# Tuning a nanobody against a Microbacterium DUF1697 protein

Target, a DUF1697 domain-containing protein from an unclassified Microbacterium: MRQVVFLRNVNQGQRGHPSTADILSAFADAGYPDAATYRSNGTVVVDAEIDDEGVADVVAALAVRSGEERSALRLPMAELSVIVRRFGDEPARRELTVHAAGAVAADDPRLRSDAERWGCRVLGAGDGWVVSAHDRDEGVSATPALEQFTGMPATSRGLRTIVGLVNRFGD

Starting nanobody: EVQLVESGGGLVQAGGSLRLSCVASGINIKFRVLAWYRQPPGNERDWVATILFEWTVYADSVKGRFTVSRDNAKNTLYLQMNSLEPEDTATYYCWDYDRSIWGQGTLVTVSS

The predicted pose of the binder on its target:
């Protein structure tokens, strides 16, 4: 079962950010030597079952190798495929936010209000994820709304990135 | 064996301050998602604050008054509570997300 790990706040190879080599070596150190990066934003495909403890092991290994502390979140590739089927027809100005809480209700009024403060409208939600539409192409993200609403870390990727990821690595 | 032990609770007057501690054993807190929750008398547990590395987030009701922090050398999580109000009265718990493990709690009572 393929899993996808999303490192928070990573632009691979930039100053103060882990390199691609550091990331791949950290996954190997943690027991995932077949991991592959997709683009340069900390999106990593793992051809193995990785759970929350496995992610914590990767995060620790990355801190040792790169000196950079970065958190990470994960979703199954199968769940990303479901998300692409539901929302991938119109990927422009849409974003997937992955978070460490469980299921959230897309119609929760507080979540919708928090998202609107950041220029985002919630389109759907599932276990560990929200898809949102954005008013603008840049400078807008649902990550802060989900972090505030859930009290847990979150990270976001443009839906075009997720469509491409699923097309390349999806079963 | 993983354990989280809270301490530092007590009786304090409104406007006062307290610092809670949560000492962890069996896990290294440096790399973990850790949180404070509180349970007011007769109510459910409410989230208070979360910390991971330098990232922190706070419930709206405590923002600007409470600060979560940690000391990695002592494997200890802290909650500094300032400008306390009677509605802050609760049993406070620390929580480790990755193991879903709770401490036993420490009681804070804020009097008028």

The site combined acidic residues (the target's Asp52, Glu53, Glu69 and Glu147) with two largely nonpolar patches, one at Val59 and Ala60, the other along the Gly151, Met152 and Pro153 loop. Numbering is sequential along each chain, not an antibody scheme. All structures and outcomes here are model predictions, untested by experiment.

## 1. V33A

V33A, in CDR1, was computed to be strongly unfavorable against the starting design. The binder's Val33 had rested on the target's Met152 and Pro153, and the mutant had no reliable pose. Alanine was probably too small to cover that nonpolar patch.

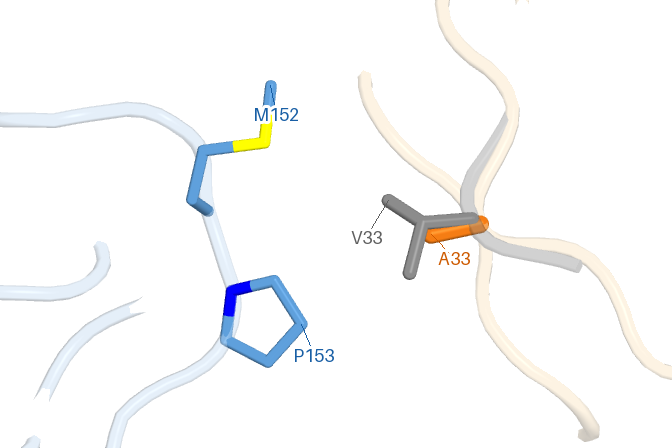
V33A overlaid on the earlier pose near the target's Met152 and Pro153, with the old side chain gray, the new one orange and target residues blue. Each close-up shows one of several predicted models, with close polar atoms joined by dashes; the discussion ignores those that don't recur across predictions.

## 2. F31E + V33L

With F31E + V33L in CDR1, predicted binding was greatly reduced. The binder's Phe31 had touched the target's Ala60, and no convincing complex formed. Either a charge on that nonpolar surface or leucine's different branching could have been responsible.

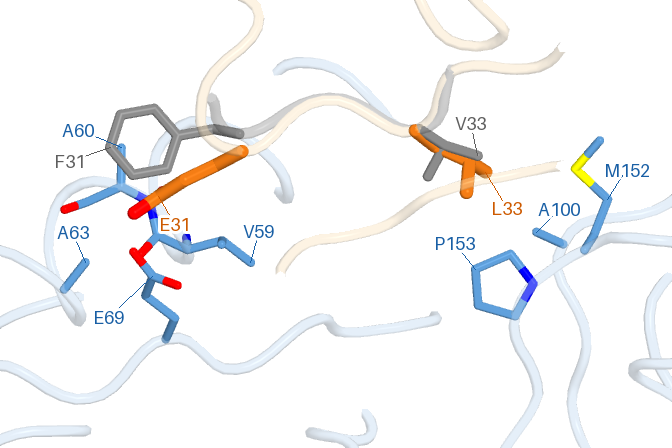
F31E + V33L overlaid on the earlier pose, near the target's Ala60, Met152 and Pro153.

## 3. W55D + A59Y

The CDR2 mutant W55D + A59Y was far less likely to bind, by the model, and its placement was uncertain. The binder's Trp55 had lain against the target's Arg8, Glu147, Met152 and Pro153, hydrogen-bonding to Glu147, while binder Ala59 only grazed target Gln148. Replacing a broad ring with an acid beside Glu147 seemed the likelier cause.

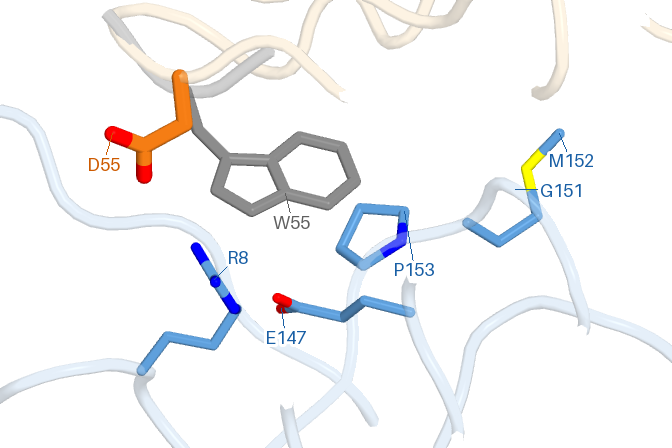
W55D overlaid on the earlier pose, among the target's Arg8, Glu147, Met152 and Pro153.

## 4. Y97R + D98E

Y97R + D98E, in CDR3, was superior by the score and became the running best. The binder's Arg97 replaced tyrosine's hydrogen bond to the target's Asp52 with a salt bridge and kept the backbone hydrogen bond to Ala100, though it gave up Met152. Binder Glu98 leaned on Asp52, which aspartate had hardly reached. Charge pairing may have helped, but neither mutation was tried alone.

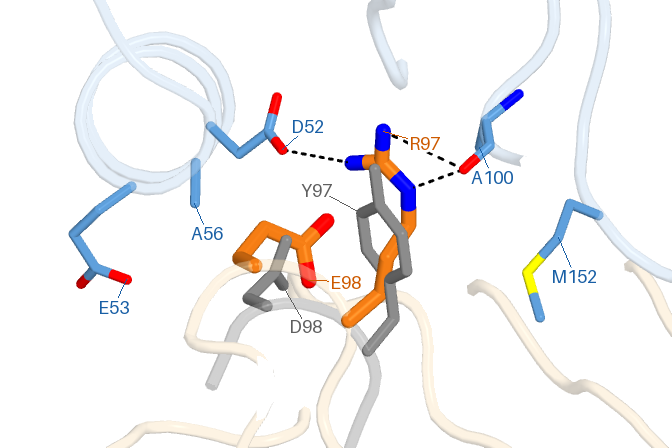
Y97R + D98E beside the target's Asp52, Glu53, Ala100 and Met152.

## 5. A35M + W55H

The predicted effect of A35M + W55H was strongly negative, leaving no trustworthy pose. In CDR1, the binder's Ala35 had just brushed the target's Met152, so methionine may have crowded it. Histidine can hydrogen-bond, but probably covered too little of the surface beneath the binder's Trp55.

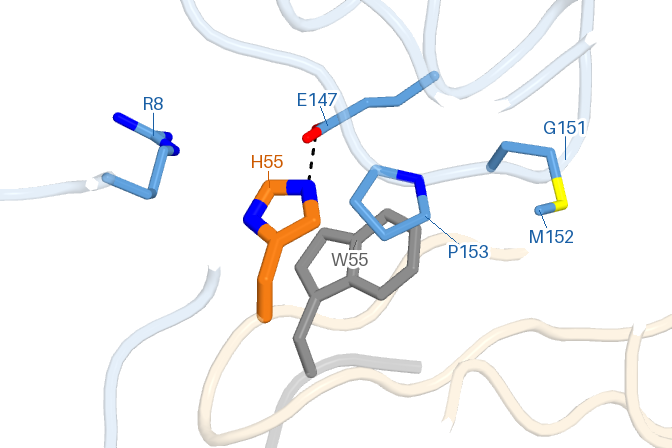
W55H near the target's Glu147, Met152 and Pro153.

## 6. F53Y + V57I

F53Y + V57I, both in CDR2, was far inferior by the score, with no dependable docking. The binder's Phe53 had sat against the target's Val59, Glu69 and Ser71, and its Val57 against Gln148 and Gly151. Each mutation added just one heavy atom, suggesting a tight fit in at least one place.

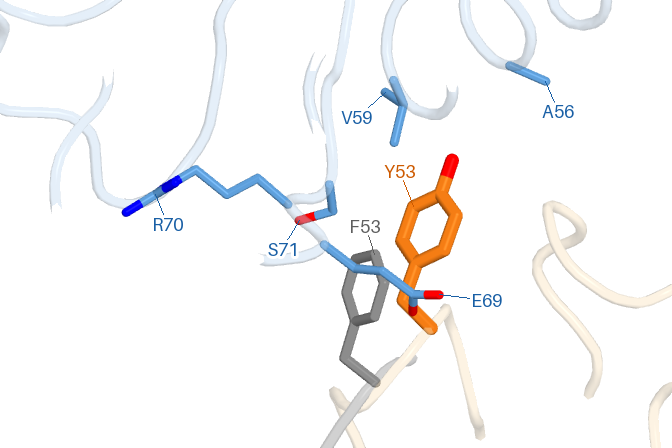
F53Y near the target's Val59, Glu69 and Ser71.

## 7. V57L + R97I

V57L + R97I made binding much less likely, by the model, which could not place the nanobody with confidence. Isoleucine could not form the salt bridge from binder Arg97 to target Asp52, and leucine may have fitted poorly against the target's Gly151.

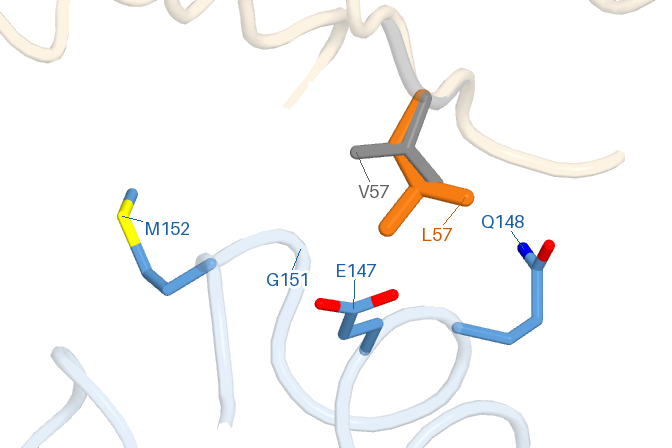
V57L overlaid on the earlier pose, near the target's Gln148 and Gly151.

## 8. T50R + V57I

For T50R + V57I, predicted binding was sharply reduced and no clear pose emerged. The binder's Thr50, in CDR2, had hydrogen-bonded to the backbone of the target's Gly151. Both mutations added bulk near that glycine, possibly preventing a close approach.

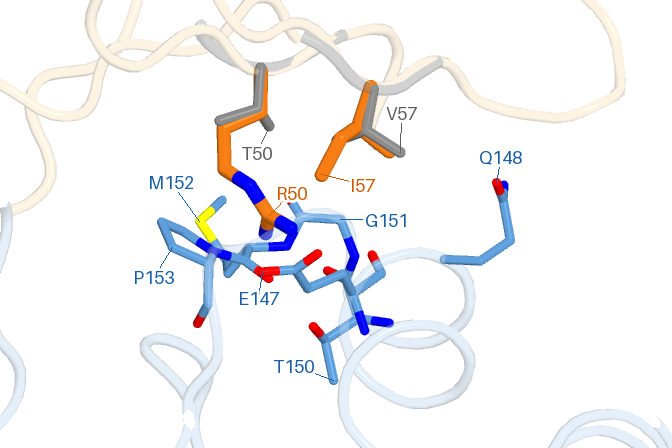
T50R + V57I overlaid on the earlier pose, around the target's Gln148 and Gly151.

## 9. E98Y

E98Y was computed to be favorable and was carried forward. The binder's Tyr98 kept contact with the target's Asp52 and also reached Ala56. Removing a negative charge beside the target's Asp52 and Glu53 plausibly helped, as did the added packing.

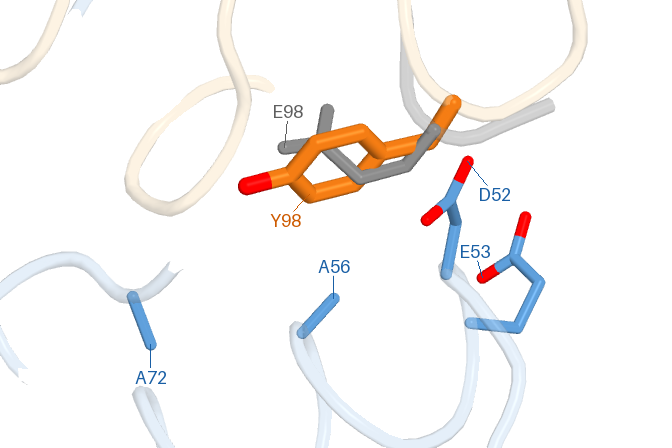
E98Y beside the target's Asp52, Glu53 and Ala56.

## 10. F31H + Y98V + R99S

F31H + Y98V + R99S was inferior to the running best by the score. The binder's Phe31 had spanned the target's Val59, Ala60 and Ala63, whereas histidine reached only Ala60. In CDR3, Val98 traded target Ala56 for Glu53, and Ser99 lost arginine's salt bridge to Glu53. Any of these could have contributed.

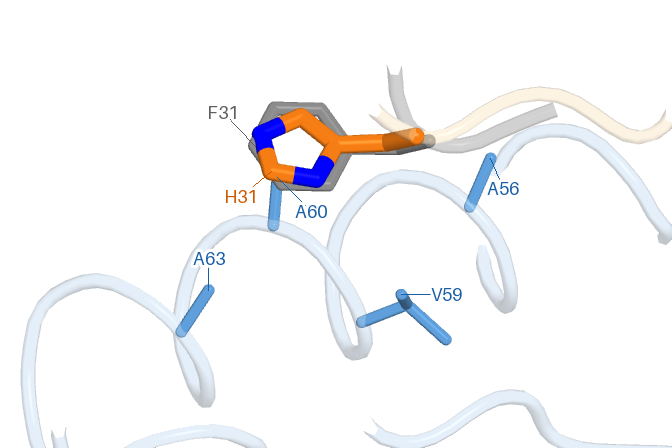
F31H facing the target's Val59, Ala60 and Ala63.

## 11. K30R + V33I + Y98I

K30R + V33I + Y98I greatly improved predicted binding and became the running best. In CDR1, the binder's Arg30 retained the salt bridge to the target's Glu69, and Ile33 stayed on Pro153. Binder Ile98 lay against target Asp52 and Glu53 instead of Asp52 and Ala56. Such similar contacts did not explain the size of the gain, and no single mutation could be credited.

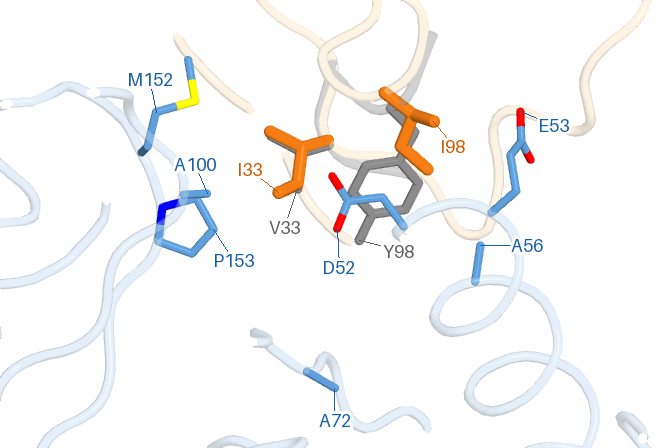
V33I and Y98I near the target's Pro153, Asp52 and Glu53.

## 12. F31S + Y58H + I98V

F31S + Y58H + I98V had a negative predicted effect. The partners stayed the same: binder Ser31 met target Val59 and Ala60, His58 in CDR2 kept its backbone hydrogen bond to target Gln148, and Val98 met target Asp52 and Glu53. The smaller side chains may simply have buried less surface.

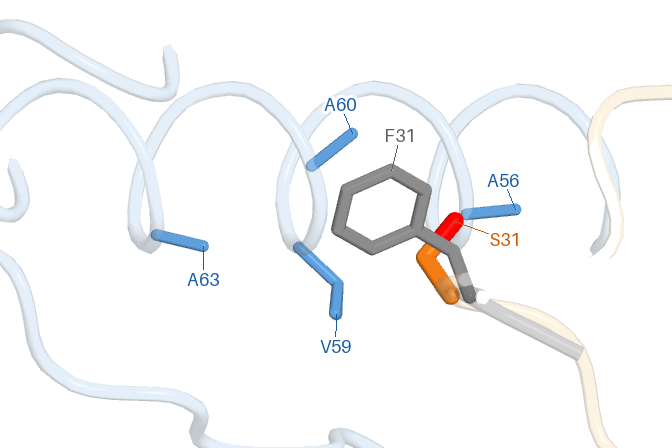
F31S facing the target's Val59 and Ala60.

## 13. R32S + A59D

R32S + A59D left predicted binding essentially unchanged and was not kept. The binder's CDR1 lost its salt bridge from Arg32 to the target's Glu53, while Asp59, like alanine, scarcely met target Gln148. Binder Arg99 gained packing against Glu53, perhaps compensating, and Arg97 shifted its packing from target Ala100 to Met152.

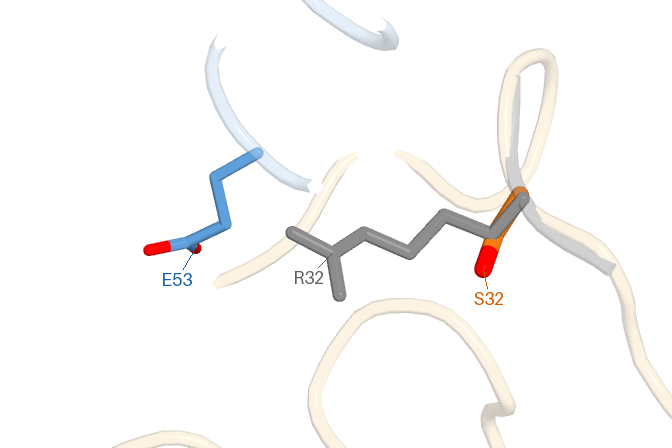
R32S near the target's Glu53.

## 14. F53V + I98E

The model rated F53V + I98E less likely to bind. The binder's Phe53 had covered the target's Val59, Glu69, Arg70 and Ser71, but valine reached only Glu69. Binder Glu98 lost contact with target Glu53 and put an acid back beside Asp52. Lost packing and charge repulsion were both plausible costs.

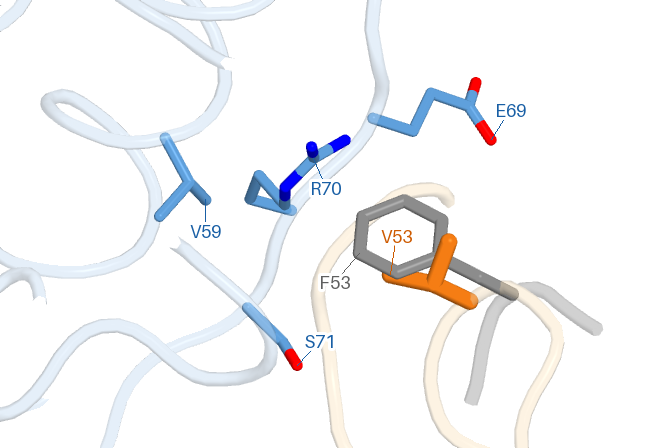
F53V near the target's Val59, Glu69, Arg70 and Ser71.

## 15. R97T

R97T alone was computed to be unfavorable. The binder's Thr97 touched the target's Met152 but lost both the Asp52 salt bridge and the hydrogen bond to Ala100's backbone. Arginine's reach and charge apparently suited this spot better.

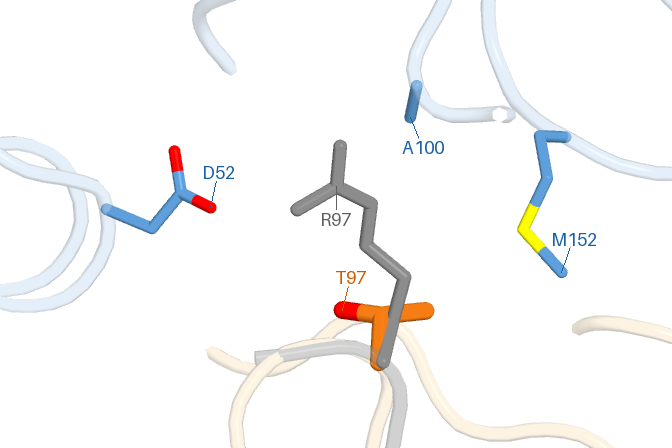
R97T among the target's Asp52, Ala100 and Met152.

## 16. R30A + A35R + V57L

R30A + A35R + V57L proved far inferior by the score and yielded no credible pose. It removed the binder's salt bridge to the target's Glu69, put a long, charged side chain near Met152 and again added bulk by Gly151. These effects could not be separated.

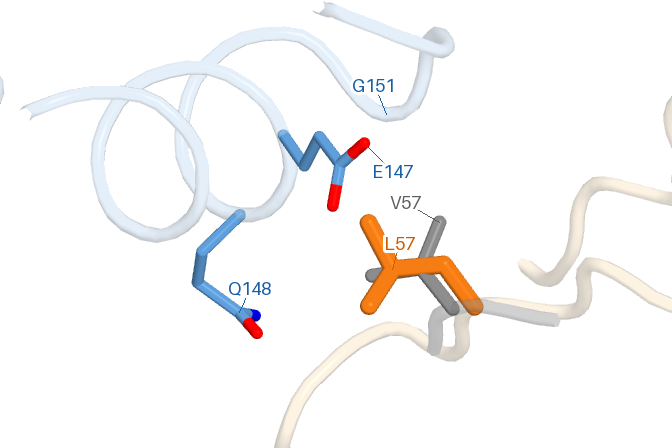
V57L beside the target's Glu147, Gln148 and Gly151.

## 17. R30E + I33W

R30E + I33W had a strongly negative predicted effect, and the model settled on no firm arrangement. The binder's Glu30 would likely repel the target's Glu69, and tryptophan may have been too large for the space over Pro153.

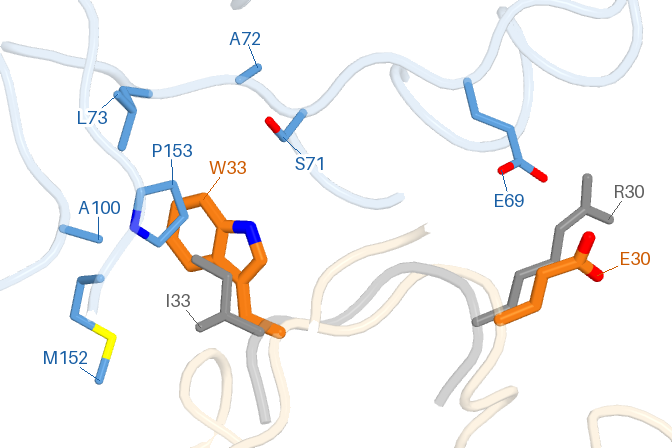
R30E + I33W near the target's Glu69, Met152 and Pro153.

## What this target wants

The best design overall was mutant 11, which differed from the start by K30R + V33I + Y97R + D98I. It was far superior by the score, with a confidently modelled interface.

Final nanobody: EVQLVESGGGLVQAGGSLRLSCVASGINIRFRILAWYRQPPGNERDWVATILFEWTVYADSVKGRFTVSRDNAKNTLYLQMNSLEPEDTATYYCWDRIRSIWGQGTLVTVSS

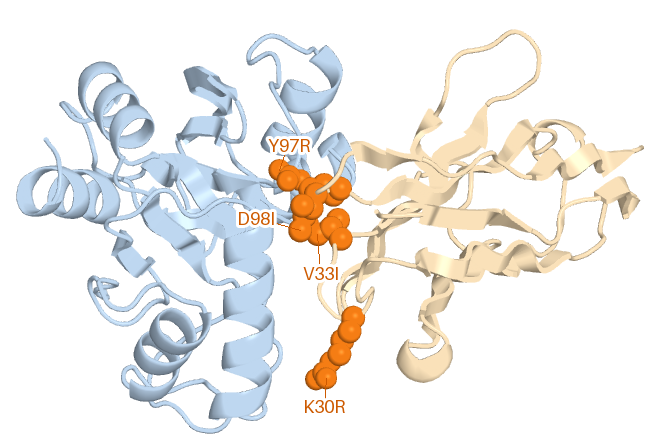
The final complex, with the target pale blue, the binder pale orange and side chains that differ from the start as orange spheres.

The predictions favored positive charge facing the target's acids: lysine or arginine at binder position 30 for Glu69, and arginine at 97 for Asp52. Binder Arg32 and Arg99 both paired with target Glu53, though Arg32 appeared dispensable while Arg99 remained. Binder position 98 fared best uncharged and fairly large, as isoleucine or tyrosine.

They also favored keeping the binder's large rings: Phe31 on the target's Val59 and Ala60, Phe53 across Val59 and Glu69 to Ser71, and Trp55 on Glu147, Met152 and Pro153. Binder position 33 suited a beta-branched valine or isoleucine over target Pro153.

The changes to avoid, by these predictions, were acids at binder positions 30, 55 and 98, smaller side chains in place of those rings, alanine at 33, and added bulk at Ala35, Thr50 or Val57, close to the target's Gly151 and Met152. Most of those warnings came from combined mutations, so the evidence was firmest at binder positions 33, 97 and 98, where single mutations were tried.